Designing a minibinder against the Pseudovibrio phage head-tail joining protein

The target is the phage head-tail joining protein from Pseudovibrio, or possibly one domain of it: MNDVTMLEVVAFEALVSSPDGYGNKTAGYETQFEVRAHFRYLRGGESVIGARLEGIQPVVVTIWRSPDTEAIQTSWRMKDLITGTVYAVRTKVPSDDHLCFELTCESGEIDG

The starting binder has 64 residues: MKKIIIPLKYRNKKGEIKEKEIEILVPYDVEKRVKEALRNMEYLKEEGIVLKFRIEVVDVDENQ

Here is the predicted structure of the unmutated complex.
């Protein structure tokens, strides 16, 4: 984390299934926690360019390592609480300094 | 507006001990943001990633 401005406020939401008591399940995304994040929009990489041609906006999202963020899985989604934009979590790796996670996220849920 | 400064000593992915200052610009909710930073640093310290840290809050003068 180099310029350290985490201006976005995001929610990480897990897909949760709950039994209704009679063999059915209700499924939905439930907010697990909210955290500030730094967004870096990806440009120029060939795999990134392919995603953009399909109407997907990839971003690298930097967040601090914490007990909350350790739990993030690639099945979760991330919602920008200011804009309402929803991103799919694609990858999660520790940053080089080991203080943060870097997530590759894609805006696949946006209708425009 | 305020800025949180976190001077810290930490161990990177290669196991090397490094120092840096994390700076967080905080336009609002300063107390909440300080508490979050403290919890994060304490977590990282218990995980052995952060060895030592301080948290300082300073004003950012926007009139200059």
């Amino acid at each position: 984390m180099n310029d350290v401005t985490m201006l976005e406020v995001v929610a990480f939401e897990a897909l949760v299934s709950s039994p209704d008591g009679y063999g059915n399940k209700t499924a939905g995304y439930e907010t697990q926690f909210e955290v500030r994040a730094h967004f870096r929009y990806l440009r120029g990489g060939e795999s990134v360019i392919g995603a953009r041609l399909e109407g997907i906006q990839p971003v690298v999202v930097t967040i601090w390592r914490s007990p909350d963020t350790e739990a993030i899985q690639t099945s979760w989604r991330m919602k920008d609480l200011i804009t309402g934009t929803v991103y799919a979590v694609r990858t999660k790796v520790p940053s080089d300094d080991h203080l943060c996670f870097e997530l590759t996220c894609e805006s696949g849920e946006i209708d425009g | 507006m305020k800025k949180i400064i976190i001077p810290l000593k930490y161990r990177n992915k290669k196991g090397e001990i490094k120092e840096k200052e994390i700076e967080i610009l905080v336009p609002y909710d300063v107390e909440k943001r300080v508490k979050e930073a403290l919890r994060n640093m304490e977590y990282l310290k218990e995980e052995g990633i952060v060895l030592k840290f301080r948290i300082e809050v300073v004003d950012v003068d926007e009139n200059q």

The site centers on target W64, on a strand, and two nearby stretches, target R65 to E70 and P94 to L99. In the starting design, I22, N40 and M41 gather around target W64, while Y43, on the binder's helix, lies along target R65 to P67. The binder's first two strands and the loop between them meet target D96 to L99. All structures and effects on binding described here are computed predictions, not measurements.

Each trial makes replacements in the current lead, the best design so far. Residues belong to the binder unless marked as the target's.

Trial 1. L8I and I24N alter the first two strands. L8 has no steady target contact, and I24 only grazes target V4. Predicted affinity decreases, and the starting design stays. I8 rests against target L99 and R39 gains a salt bridge to target D68, but L44 loses its packing on target L99. The branched isoleucine may gain its contact at a neighbor's expense.

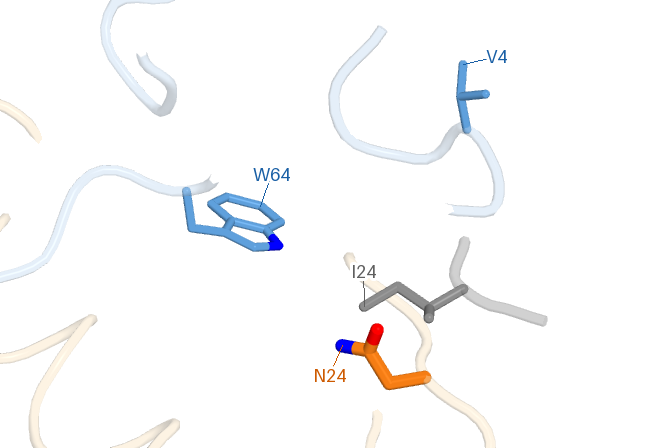
I24N is shown with the old side chain in gray, the new one in orange, and target V4 and W64 in blue. Dashes in these pictures mark polar contacts in a single prediction; some don't hold up in repeat predictions, and the text doesn't count them.

Trial 2. K20Y replaces a second-strand lysine that forms a salt bridge with target D97, and Y28Q a loop residue that brushes target R36. Predicted affinity decreases sharply, and the pair is dropped. The variant cannot be placed on the target with confidence. Losing the charge pair is a plausible cause, though Y28Q may contribute.

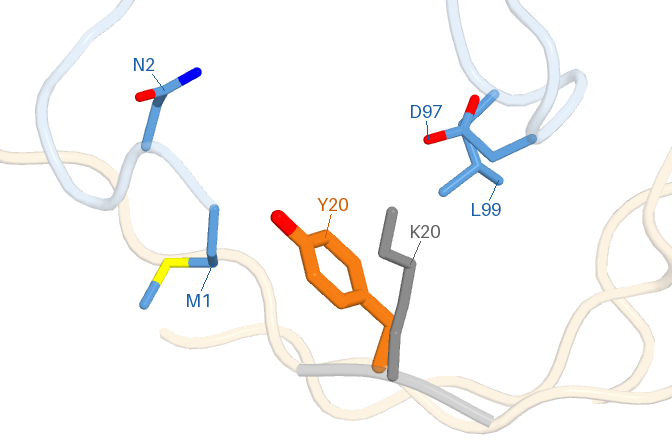
K20Y is shown with target M1, N2, D97 and L99.

Trial 3. Y10K and E23L change two strand residues: Y10 lies against target D97 and L99, while E23 lightly touches target D3 and V4. The result is a large decrease in predicted affinity, so neither is kept. No reliable binding pose emerges. A flexible, charged lysine is probably a poor substitute for a ring covering a leucine.

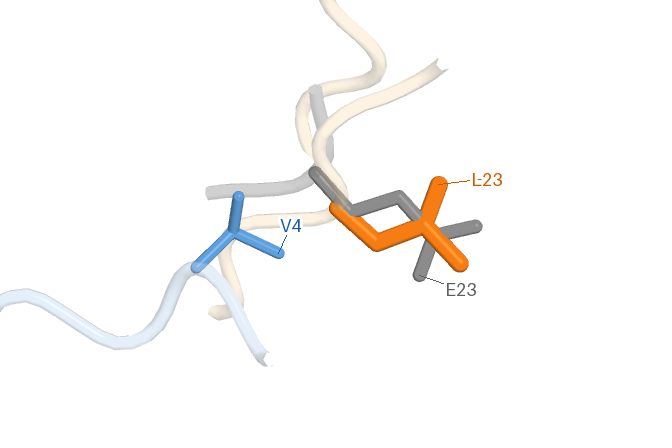
E23L is shown near target V4, with the variant laid onto the earlier design's pose.

Trial 4. A37Y and N40V fall on the helix, where A37 makes no steady contact and N40 leans on target W64. Predicted affinity increases, and this variant becomes the current lead. Both Y37 and V40 pack against target W64. An aromatic ring and a nonpolar valine likely suit the broad tryptophan surface, although their shares in the gain cannot be separated.

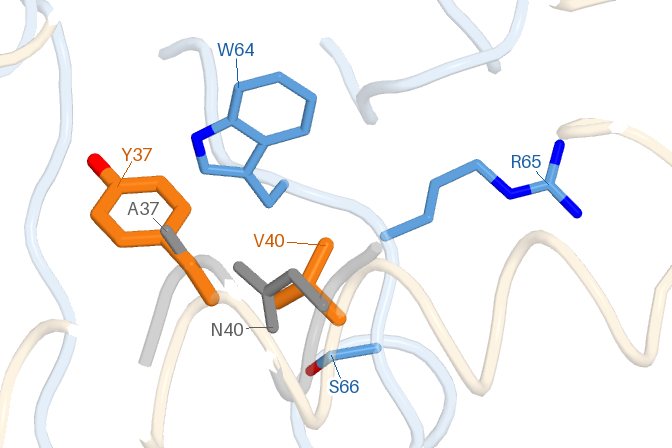
A37Y and N40V are shown with target W64, R65 and S66.

Trial 5. K18R, on the second strand, and P27K, in a loop, replace residues with no lasting target contact. Predicted affinity increases, and both join the current lead. Neither new residue holds a contact either, so the contacts do not explain the gain.

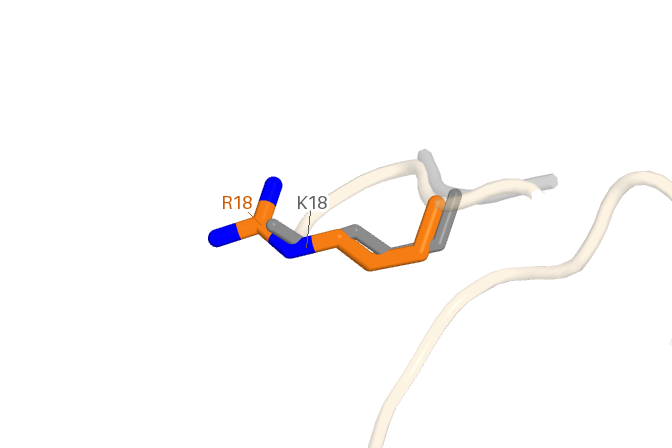
K18R is shown with no target residue close enough to draw.

Trial 6. K20M changes the salt-bridge partner of target D97, and R33P changes a helix arginine lying against the like-charged target R36. Predicted affinity decreases, leaving the current lead in place. M20 merely brushes target L99, and P33 hardly reaches target R36. Any relief of repulsion is probably outweighed by the lost salt bridge or by proline's tendency to disrupt a helix.

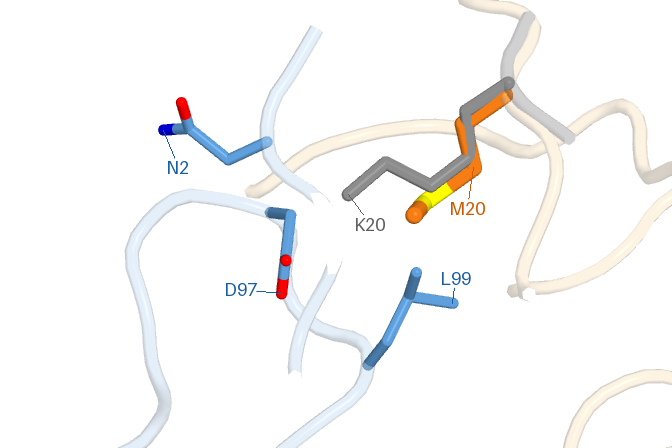
K20M is shown with target N2, D97 and L99.

Trial 7. R11L and K20R alter the strands, where R11 skims target D97 and H98 and K20 pairs with target D97. Predicted affinity decreases greatly, and both are discarded. L11 keeps the same light contacts, and R20 forms salt bridges with target D3 and D97. The contacts leave this loss unexplained, and they show that an extra salt bridge does not guarantee a better design.

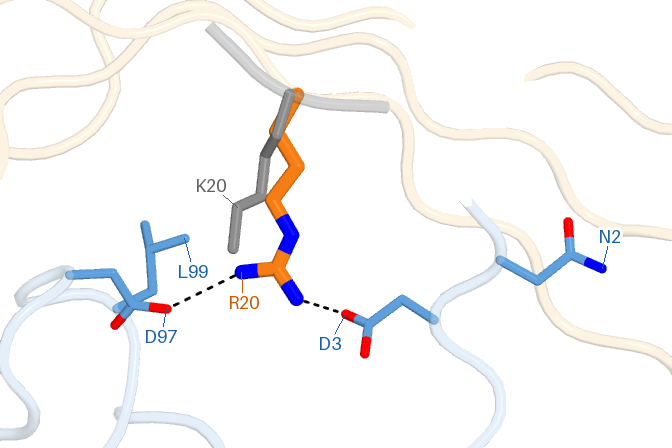
K20R is shown with target N2, D3, D97 and L99.

Trial 8. I24V and L44V shorten two nonpolar side chains. I24 has no steady contact, while L44, on the helix, lightly touches target W64, R65 and L99. A large decrease in predicted affinity follows, and the current lead stands. V24 remains out of contact, and V44 grazes only target R65 and L99. Valine's shorter reach and weaker preference for helices may both matter at position 44.

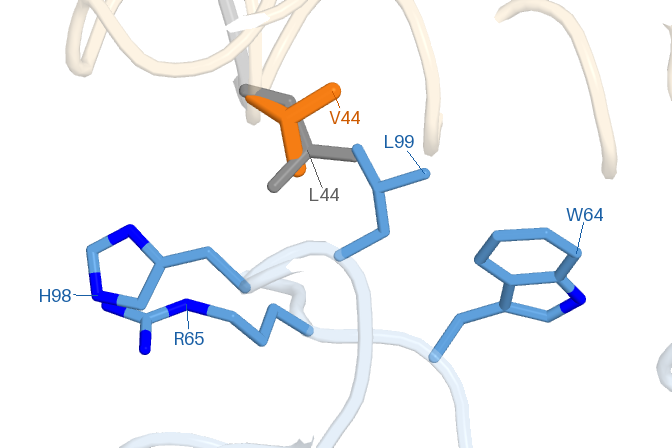
L44V is shown with target W64, R65, H98 and L99.

Trial 9. Y37R replaces the tyrosine resting on target W64, and F53Y a third-strand residue with no steady contact. Predicted affinity decreases, so neither carries forward. R37 makes only glancing contact with target W64, and Y53 gains no partner. This fits the idea that a ring at position 37 covers the tryptophan better, though F53Y could also affect the fold.

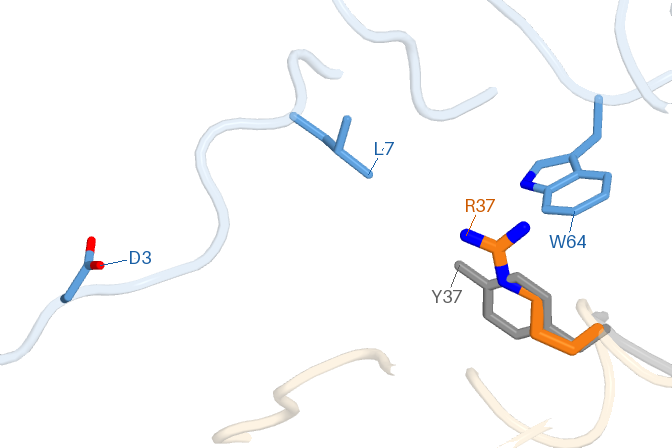
Y37R is shown with target D3, L7 and W64.

Trial 10. K13L and I49Q alter two loops. K13 packs against target D96 and H98, hydrogen-bonds to the backbone of target P94, and shares a backbone-to-backbone hydrogen bond with target D96. I49 rests on target H98. Predicted affinity is essentially unchanged, and the current lead is retained. L13 trades the bond to target P94 for packing and keeps the other contacts, while Q49 still meets target H98. Position 13 may tolerate leucine because the backbone pairing does not require a lysine.

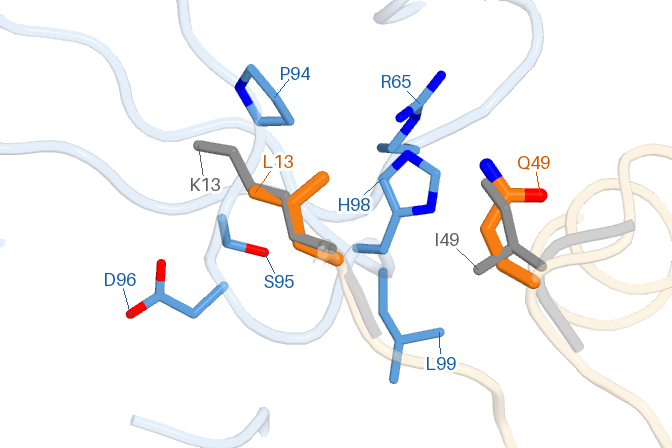
K13L and I49Q are shown with target R65, P94, D96 and H98.

Trial 11. I22F enlarges a second-strand residue lying on target W64, and I49R puts a charge where isoleucine meets target H98. Predicted affinity decreases steeply, and the variant is set aside. F22 reaches target W64 and L99, while R49 hydrogen-bonds to target H98 but presses against the positive target R65. N12 also loses its packing on target D97, and K13 its bond to target P94. Charge repulsion, the bulkier ring, or both may shift the binder.

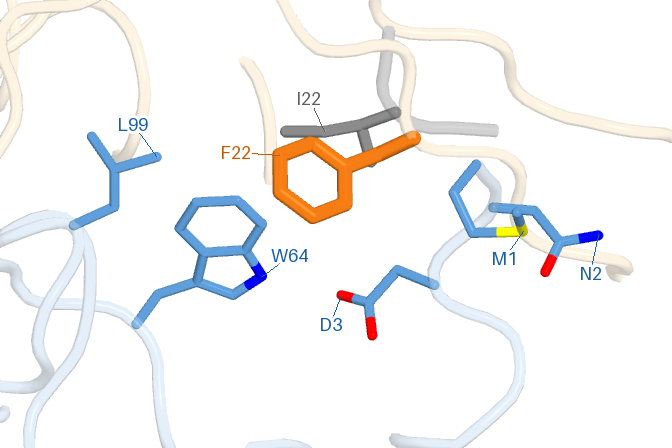
I22F is shown with target M1, N2, D3, W64 and L99.

Trial 12. K13R changes the loop lysine that engages target P94, D96 and H98, and V50P a loop valine that just touches target L99. There is a large decrease in predicted affinity, and both are rejected. The binder's placement is too uncertain to assign contacts. Arginine's bulky tip may fit poorly, or proline may distort the backbone at position 50.

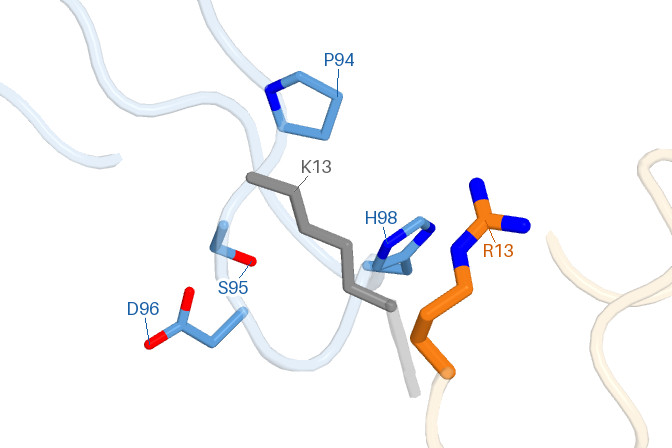
K13R is shown with target P94, S95, D96 and H98.

Trial 13. L8R and Y43F come together. L8 grazes target L99, and Y43 lies across target R65, S66, P67 and E70, hydrogen-bonding to that glutamate. Predicted affinity decreases strongly, so the current lead holds. The modelled complex has no dependable arrangement. Phenylalanine lacks tyrosine's hydrogen-bonding hydroxyl, and arginine brings charge beside a nonpolar leucine, so either could be responsible.

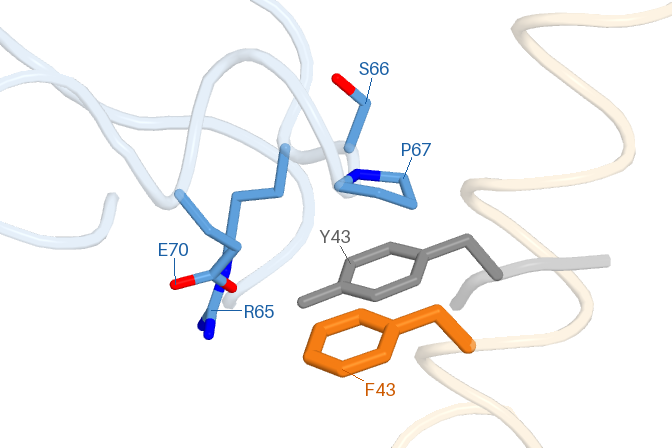
Y43F is shown with target R65, S66, P67 and E70.

Trial 14. N12S shortens a first-strand residue packed against target D97, and R33A trims the arginine lying on target R36. Predicted affinity decreases by a wide margin, and neither is kept. S12 only brushes target H98, and A33 only brushes target R36. The neighboring K13 loses its hydrogen bonds to target P94 and D96 and its packing on the latter, suggesting that N12 helps position this loop.

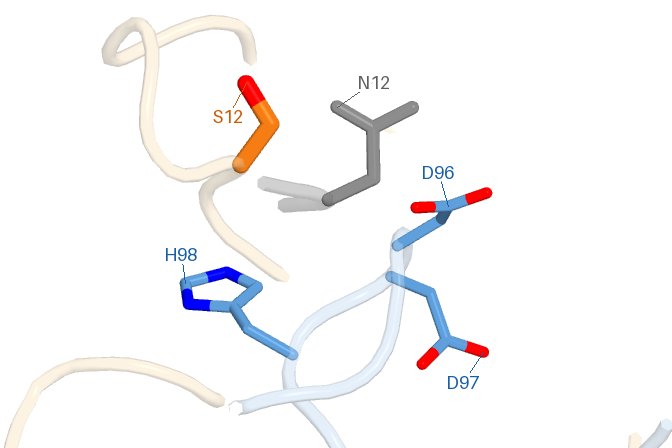
N12S is shown with target D96, D97 and H98.

Trial 15. R18K restores the original lysine at a position with no steady contact, and V40D replaces the valine against target W64. A sharp decrease in predicted affinity rules the pair out. K18 still has no partner, and D40 makes only faint contact with target W64, R65 and S66. A carboxylate is costly to remove from water and likely covers the tryptophan poorly, though the reversal at position 18 may add to the loss.

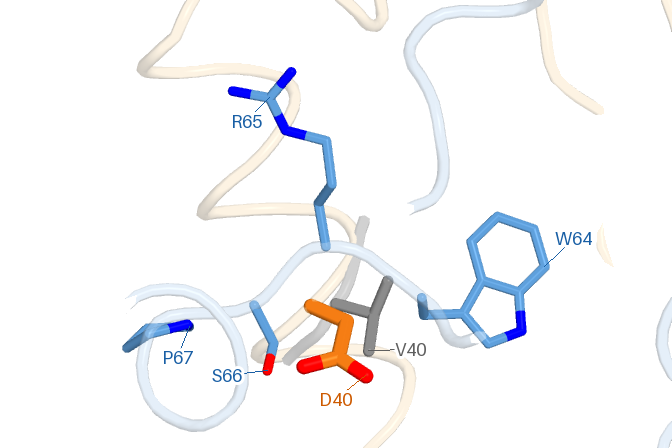
V40D is shown with target W64, R65, S66 and P67.

Trial 16. L8N and Y10F alter the first strand, where L8 skims target L99 and Y10 covers target D97 and L99. Predicted affinity decreases greatly, and the current lead is unchanged. N8 and F10 keep the same contacts, which therefore offer no explanation. A polar asparagine might destabilize the strand, or the tyrosine hydroxyl might matter indirectly.

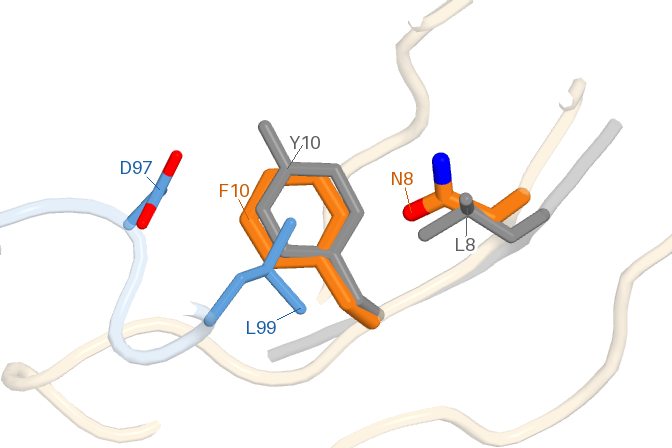
L8N and Y10F are shown with target D97 and L99.

Trial 17. R39Y and E46K sit on the helix, where R39 forms a salt bridge with target D68 and E46 has no steady contact. Predicted affinity increases, and both enter the current lead. Y39 gives up the salt bridge and packs against target P67, while K46 makes no lasting contact. Aromatic rings often sit favorably on proline, which may explain the gain, although the charge reversal at position 46 could also help.

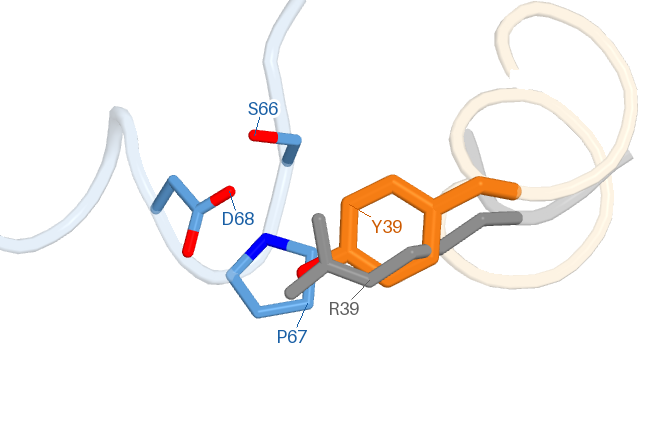
R39Y is shown with target S66, P67 and D68.

The best design overall comes from trial 17 and carries K18R, P27K, A37Y, R39Y, N40V and E46K. Its predicted affinity is far higher than that of the starting binder, and its interface is modelled with confidence.

Its sequence is: MKKIIIPLKYRNKKGEIREKEIEILVKYDVEKRVKEYLYVMEYLKKEGIVLKFRIEVVDVDENQ

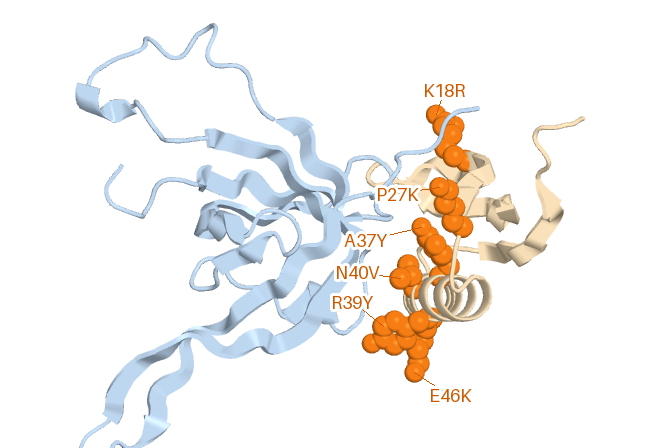
The final complex is shown with the target in pale blue, the binder in pale orange, and side chains that differ from the start as orange spheres.

Against this target, the predictions favor nonpolar and aromatic cover for target W64, supplied by I22, Y37, V40, M41 and L44. They also favor tyrosines at positions 39 and 43 over target P67, with Y43 hydrogen-bonding to target E70. Along the other target loop, they favor L8 and Y10 against target L99, N12 and K20 beside target D97, and a backbone hydrogen bond from position 13 to target D96. Leucine at 13 and glutamine at 49 are tolerated together.

Because the replacements come in pairs, each warning about a single position is an inference. The predictions disfavor charged residues at positions 37 and 40, polar or charged ones at 8, arginine at 13 or 49, shorter side chains at 12 and 44, and proline at 33 or 50. Every variant that replaces Y10 or K20 has lower predicted affinity, even when the new side chain is chemically similar.